# Nanobody variants against an Actinomycetes ArsR family transcriptional regulator

Target sequence: MDPAARPAAALVPLLGAPRARLLALLGEPLPTVELARRLRVTPSAVSQHLRVLHAAGLVARARDGRHVLYRRSPLGEELARTGEPPDPRP

Starting nanobody: ELQLVESGGGLVQAGGSLTVSCAASGFTISAYFMGWSRQAPGKERELVAGILANGRTLMADTVKGRFTISRDNAKNTLYLQMNSLKPEDTAMYYCARIDLVDFTEDSPPLYWGQGTQVTVSG

This is the structural model for those sequences.
């Protein structure tokens, strides 16, 4: 599994594929437009998914100057780890 | 029809222990991602613990080693055992059902109860 882009298989039943992919990407703080670019979807679709993840407590918002970035919350980090085994290399 | 009723909160001394409970009706808790959130005055709601349908538990670093989440499937009840309590653990504690896949207007992605107050005096 590519840790940057592929959702963990165990997360898809819990979050749905788009939100599982977002959680996987948010290992580093990213703005909505970059998430949209990497997922090849609209920024509006990403914003809708992020709103649900934020309300659930799985992502957090941070301001970096005039930009709003998203990242995993502490529990979002634990959940993302659930579907990825600790094997560092294929 | 879906109900989550939290109980067991109260006033405890710092360093003390408390267990809060969440009785669920209208659905089977073992089929869902269930969690405990808390909200202190002037702060954002924080998801501190979760238990997946398969029984695996998740803990936020701020409570790891002090809190334990568990469930009793026969009673359809979720628990949070809180040990080594600190004044910063003071908050309203909410039980949550998290379903981010199959939600609708009538089955929202997040459902939680009224909460139970935990107050830790130092």
């Amino acid at each position: 599994m590519d840790p940057a882009a592929r959702p963990a298989a165990a997360l898809v039943p819990l979050l749905g594929a788009p939100r599982a992919r977002l959680l996987a990407l948010l290992g580093e703080p990213l703005p909505t437009v970059e998430l949209a670019r990497r997922l090849r979807v609209t920024p509006s679709a990403v914003s809708q998914h992020l709103r649900v993840l934020h309300a659930a407590g799985l992502v957090a918002r941070a301001r970096d100057g005039r930009h709003v970035l998203y990242r995993r919350s502490p529990l979002g980090e634990e959940l993302a780890r659930t579907g990825e085994p600790p094997d560092p290399r294929p | 029809e879906l109900q989550l009723v939290e109980s067991g909160g109260g006033l405890v001394q710092a360093g003390g222990s408390l267990t809060v409970s969440c009785a669920a009706s209208g659905f089977t808790i073992s089929a869902y991602f269930m969690g405990w959130s808390r909200q202190a005055p002037g702060k954002e709601r924080e998801l501190v613990a979760g238990i997946l349908a398969n029984g695996r538990t998740l803990m936020a670093d701020t409570v790891k080693g002090r809190f334990t989440i568990s469930r009793d499937n026969a009673k359809n009840t979720l628990y949070l055992q809180m040990n080594s309590l600190k004044p910063e653990d003071t908050a309203m504690y909410y039980c949550a059902r998290i379903d981010l896949v199959d939600f609708t207007e009538d089955s929202p992605p997040l459902y939680w109860g009224q909460g139970t107050q935990v107050t830790v005096s130092g």

The site on this DNA-binding protein was mostly helical and hydrophobic. In the starting design, CDR3 covered target L14, L15, R19, V52, A55 and A56, while CDR2 and the nearby framework met target L14, L75, E78, L79 and T82. Residues are numbered sequentially along each chain, without an antibody scheme. All structures and binding outcomes here were computed rather than measured.

## 1. R56K

R56K: a better binder by prediction. In CDR2, arginine had rested on target T82 and hydrogen-bonded to its backbone. Lysine kept the packing and the positive charge but lost the hydrogen bond, so the contacts did not explain the gain. The mutation was carried forward.

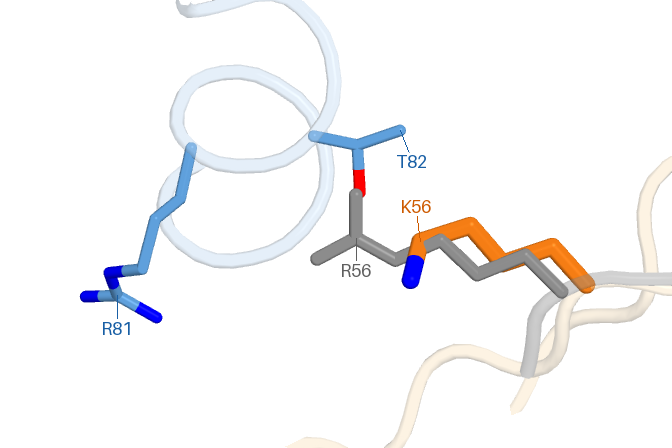
R56K beside target R81 and T82, with the old side chain gray, the new one orange and target residues blue. The close-ups each come from a single predicted structure, whose polar contacts are dashed; a bond that most other predictions lack is treated as absent in the text.

## 2. T57P+L110V

As a variant of the best design so far, T57P+L110V was a stronger predicted binder. CDR2 position 57 made no lasting target contact before or after. In CDR3, the shorter valine stayed against target A56 and let go of A55. Proline may have stiffened CDR2, but neither mutation was tested alone. Both were kept.

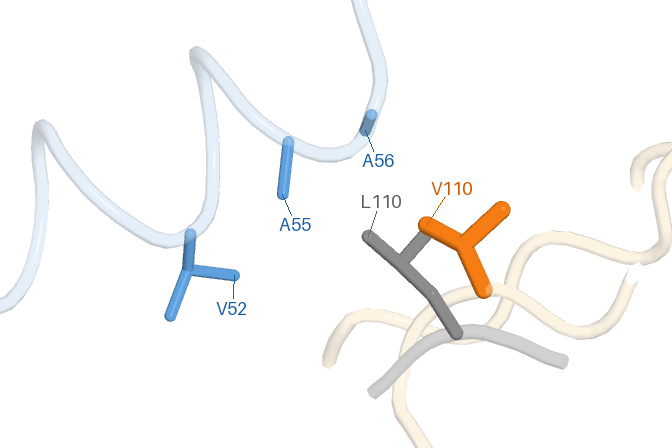
L110V near target V52, A55 and A56.

## 3. L58K

With L58K, engagement of the target was expected to be severely impaired. This CDR2 leucine had lain against target L75, E78 and L79, and the lysine candidate could not be placed reliably. Burying a charge among leucines probably cost more than the nearby glutamate could repay. The binder kept L58.

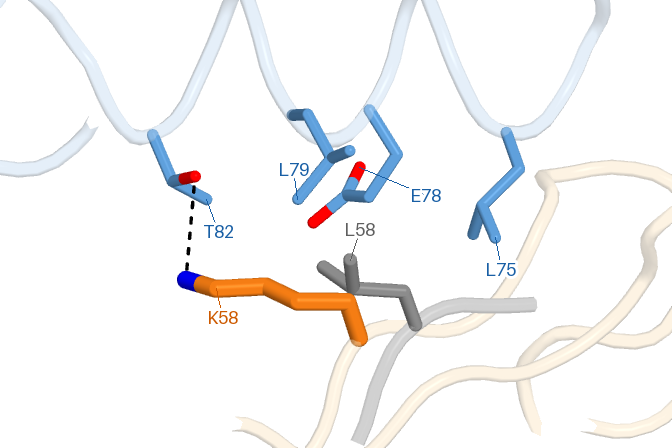
L58K with target L75, E78, L79 and T82.

## 4. V101P+P108D

V101P+P108D: a far worse binder in the model. CDR3 V101 had covered target L14 and L15, whereas P108 had no stable contact. No dependable binding arrangement emerged afterward. Adding one proline and removing another may have reshaped the loop, and the pair was dropped.

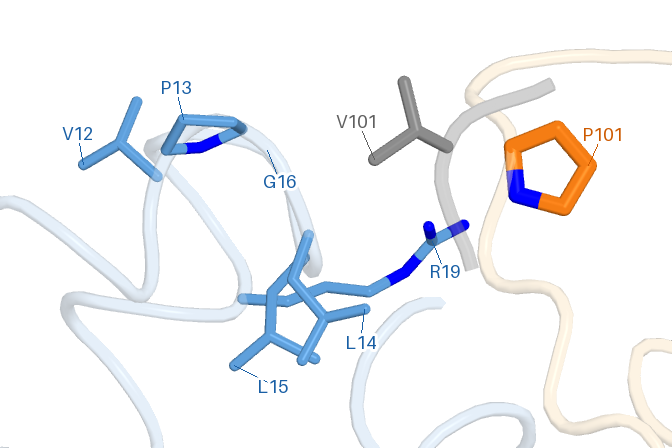
V101P near target P13, L14, L15 and R19.

## 5. V101G+F103Y

Relative to the best design so far, V101G+F103Y was predicted to bind more weakly. Glycine traded side-chain packing on target L14 and L15 for a backbone-to-backbone hydrogen bond with L14. Further along CDR3, tyrosine touched target V52 as phenylalanine had. Lost hydrophobic cover was a plausible cause, although the added hydroxyl could also have mattered. Neither mutation was kept.

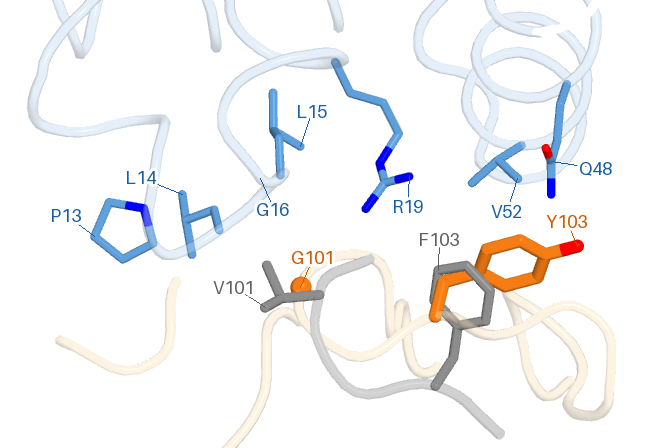
V101G+F103Y with target L14, L15, R19 and V52.

## 6. L52D

Once the binder took on L52D, its modelled engagement fell sharply. The CDR2 leucine had only grazed target L14, L79 and T82, yet the aspartate candidate had no reliable placement. A carboxylate was probably ill suited to this largely nonpolar patch, so L52 stayed.

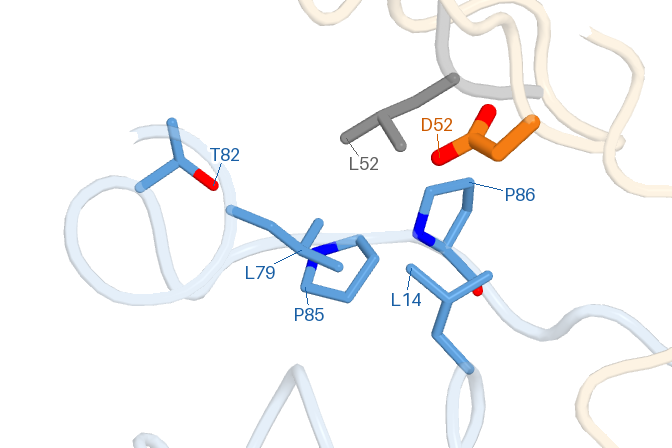
L52D near target L14, L79 and T82.

## 7. A31T+A53P+V101I

A31T+A53P+V101I: a better predicted binder. Position 31 in CDR1 remained without a steady contact, while proline gave CDR2 position 53 a new one with target L14. In CDR3, isoleucine retained target L14 and L15 and, being a carbon longer, also reached P13. Fuller cover of this hydrophobic patch probably helped, though the individual contributions were not separated. All three mutations were carried forward.

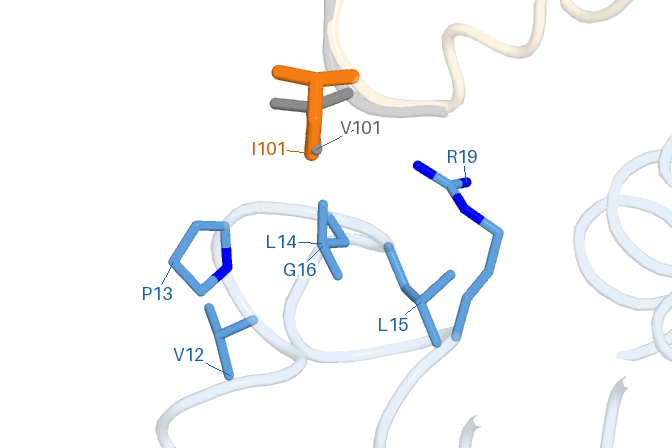
V101I with target P13, L14 and L15.

## 8. L100I+V110M

Built on the best design so far, L100I+V110M was a weaker binder by prediction. In CDR3, isoleucine kept target L15, V52 and the backbone hydrogen bond to R19, but lost A56. Methionine sat on target A56 as valine had, and binder F103 slipped off target R19. Branching nearer the backbone may have fitted position 100 less well, but methionine could have shared the blame. Both were set aside.

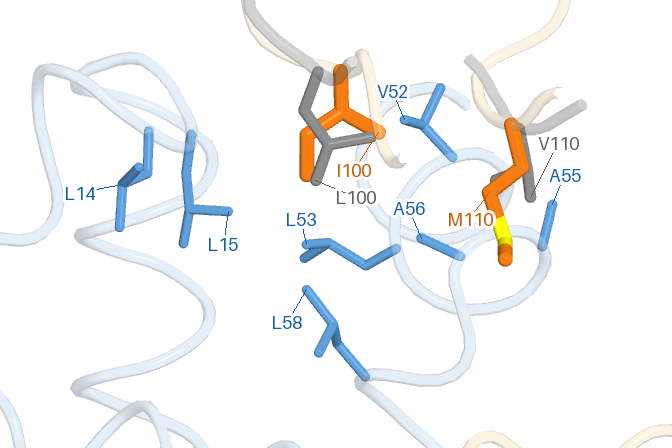
L100I+V110M near target L15, V52, A55 and A56.

## 9. M59Y+I101P+F103Y

With M59Y+I101P+F103Y, predicted engagement was greatly impaired. CDR2 position 59 only brushed target L75 and E78 with either side chain. Proline reduced the packing on target P13, L14 and L15 to glancing contact, and Y103 held target V52 but lost R19. Framework A60 also left target P74. A loosened CDR3 was a likely contributor, and the candidate was dropped.

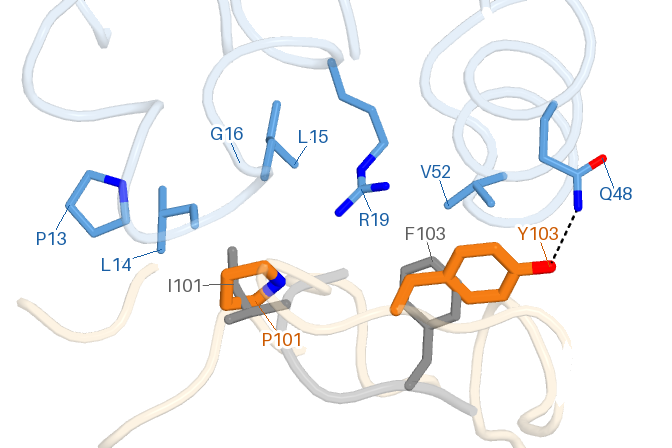
I101P+F103Y with target P13, L14, L15, R19 and V52.

## 10. G50L+M59Y+P109Y

G50L+M59Y+P109Y: a much worse binder as computed. In CDR2, L50 pressed on target L75, which glycine had scarcely reached, and Y59 stayed peripheral. In CDR3, Y109 extended the contact with target V52 to R51 and A55. Elsewhere, binder F33 gained target L14 and L15, binder L52 moved from target L14 to L79, and binder A60 lost target P74.

The added contacts did not explain the decline, though the extra bulk may have shifted the binder's seating. None of the mutations was kept.

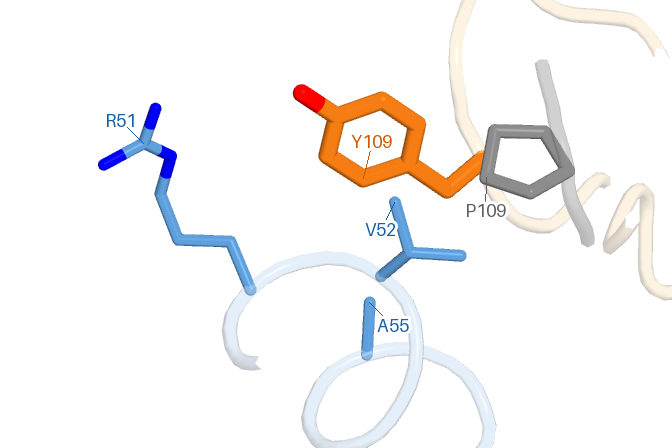
P109Y beside target R51, V52 and A55.

## 11. F33K+L52M

Compared with the best design so far, F33K+L52M was a far weaker predicted binder. CDR1 F33 had lightly touched target L79, and CDR2 L52 had rested on target L14. The candidate gave no trustworthy complex and was discarded. Since methionine is still nonpolar, the new charge near target leucines was the likelier cause, though it was not isolated.

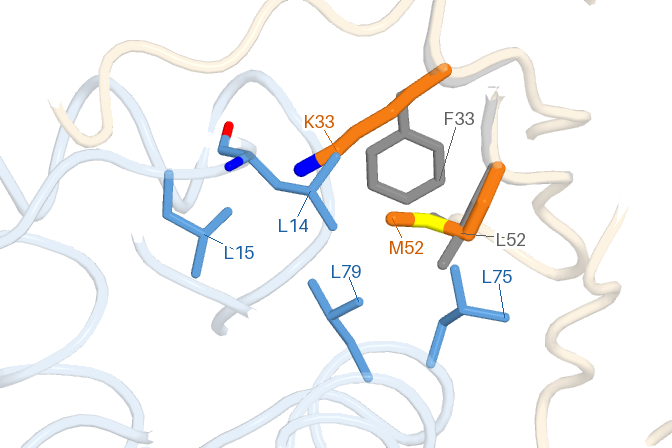
F33K+L52M laid onto the earlier design's pose, near target L14, L15, L75 and L79.

## 12. M59Y+D102S+F103P

On taking M59Y+D102S+F103P, the binder was expected to engage less well. Position 59 again skimmed target L75 and E78, and CDR3 position 102 had no persistent contact either way. Proline gave up the phenylalanine ring's packing on target R19 and V52, a plausible source of the decline. Binder A60 lost target P74, as in the other M59Y candidates. The set was not retained.

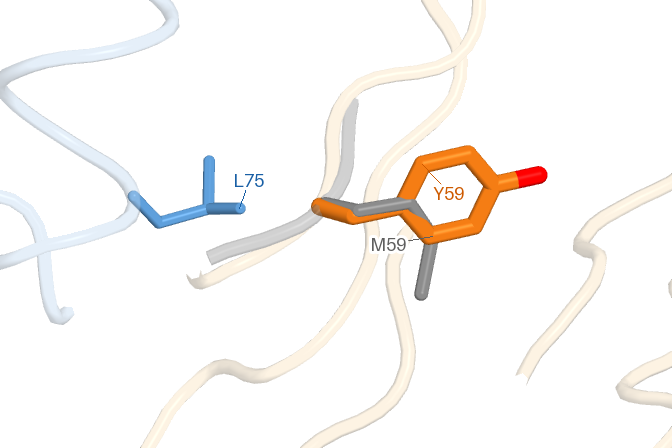
M59Y beside target L75.

## 13. L52F+L58I+I98F

L52F+L58I+I98F: a far poorer binder by prediction. Binder L52 had met target L14, binder L58 had covered target L75, L79 and T82, and CDR3 I98 had just reached target A56. The candidate could not be positioned with confidence and was dropped. All the replacements were hydrophobic, which suggested a problem of size or shape.

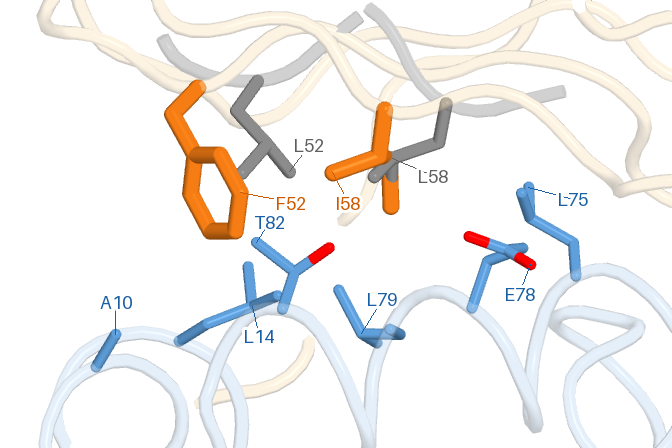
L52F+L58I near target L14, L75, L79 and T82.

## 14. L100P+F103S

As a variant of the best design so far, L100P+F103S bound far more weakly in the model. Binder L100 had nestled against target L15, V52 and A56, with a backbone hydrogen bond to R19, while F103 had covered target R19 and V52. No reliable complex remained. Proline restricts the backbone and serine is small and polar, so together they probably dismantled much of the CDR3 contact surface. Neither was kept.

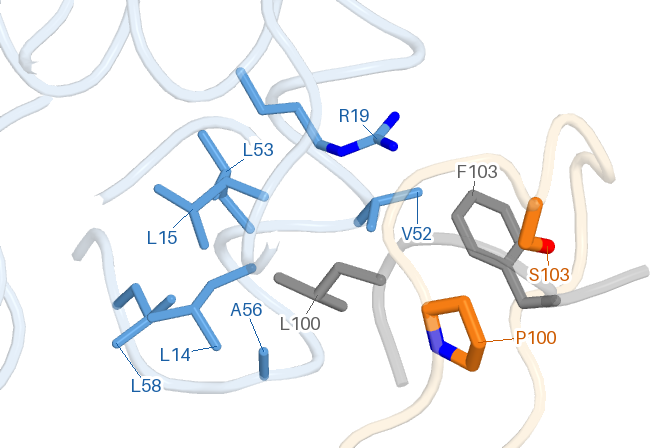
L100P+F103S laid onto the earlier design's pose, with target L15, R19, V52 and A56.

## 15. G50E+V110I

With G50E+V110I, engagement was predicted to suffer greatly. Binder G50 had been at the edge of target L75, and V110 had sat on target A56. The candidate's placement was uncertain. A charged side chain beside a target leucine seemed more disruptive than one extra carbon at position 110, but the effects were not separated. The pair was dropped.

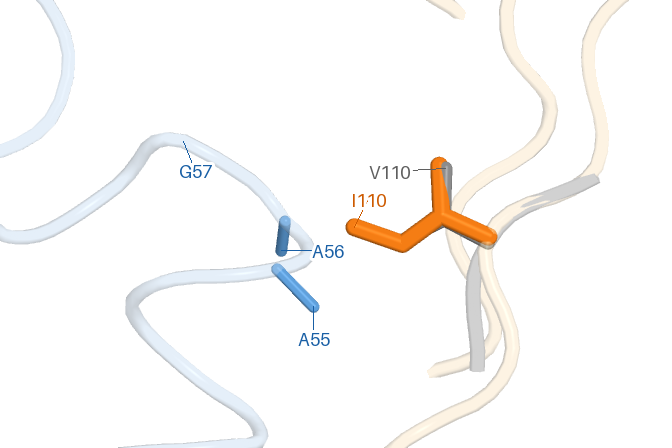
V110I laid onto the earlier design's pose, near target A55, A56 and G57.

## 16. L100F

L100F: a worse predicted binder. The ring kept the leucine's contacts and also reached target L14, L53 and L58. Binder F33 gained target L14 and binder V110 gained target A55, but binder L52 and P53 both came off target L14, and F103 left target R19. The larger side chain apparently made its contacts at its neighbours' expense, so L100 stayed.

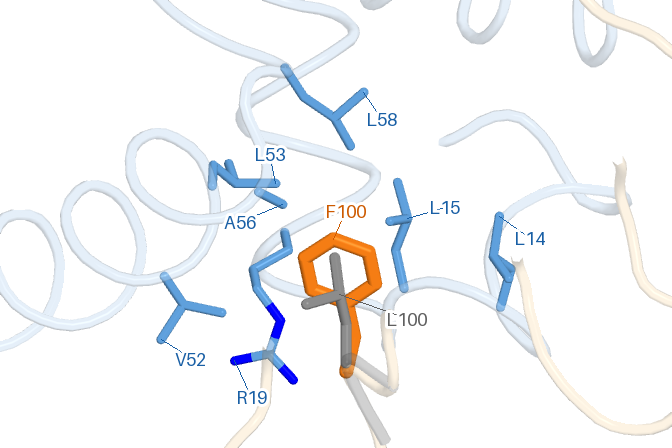
L100F among target L14, L15, R19, V52, L53, A56 and L58.

## The resulting design and the target's preferences

The best design overall was candidate 7, carrying A31T+A53P+R56K+T57P+V101I+L110V. It was predicted to bind far better than the start, with moderate confidence in its modelled interface.

Final sequence: ELQLVESGGGLVQAGGSLTVSCAASGFTISTYFMGWSRQAPGKERELVAGILPNGKPLMADTVKGRFTISRDNAKNTLYLQMNSLKPEDTAMYYCARIDLIDFTEDSPPVYWGQGTQVTVSG

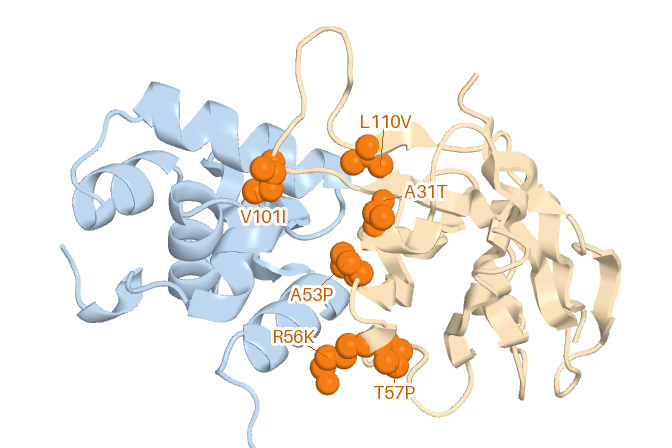
The final complex, with the target pale blue, the binder pale orange and side chains that differ from the start as orange spheres.

The predictions favored a closely fitted hydrophobic face. In CDR3, that meant leucine at 100 against target L15, V52 and A56, isoleucine at 101 over target P13 to L15, and phenylalanine at 103 on target R19 and V52, with compact P109 and V110 alongside. In CDR2, L52 and P53 covered target L14, leucine at 58 met target L75, L79 and T82, and lysine was preferred to arginine at 56. Framework E44 and K64 formed salt bridges with target R61 and E78, respectively, but were never varied.

The predictions disfavored charge at binder 52 or 58 and phenylalanine at 100. Combined mutations also argued, less directly, against charge at 33 or 50, proline at 100, 101 or 103, and glycine at 101. Side chains that fitted the existing packing were favored over bulk that merely added contacts.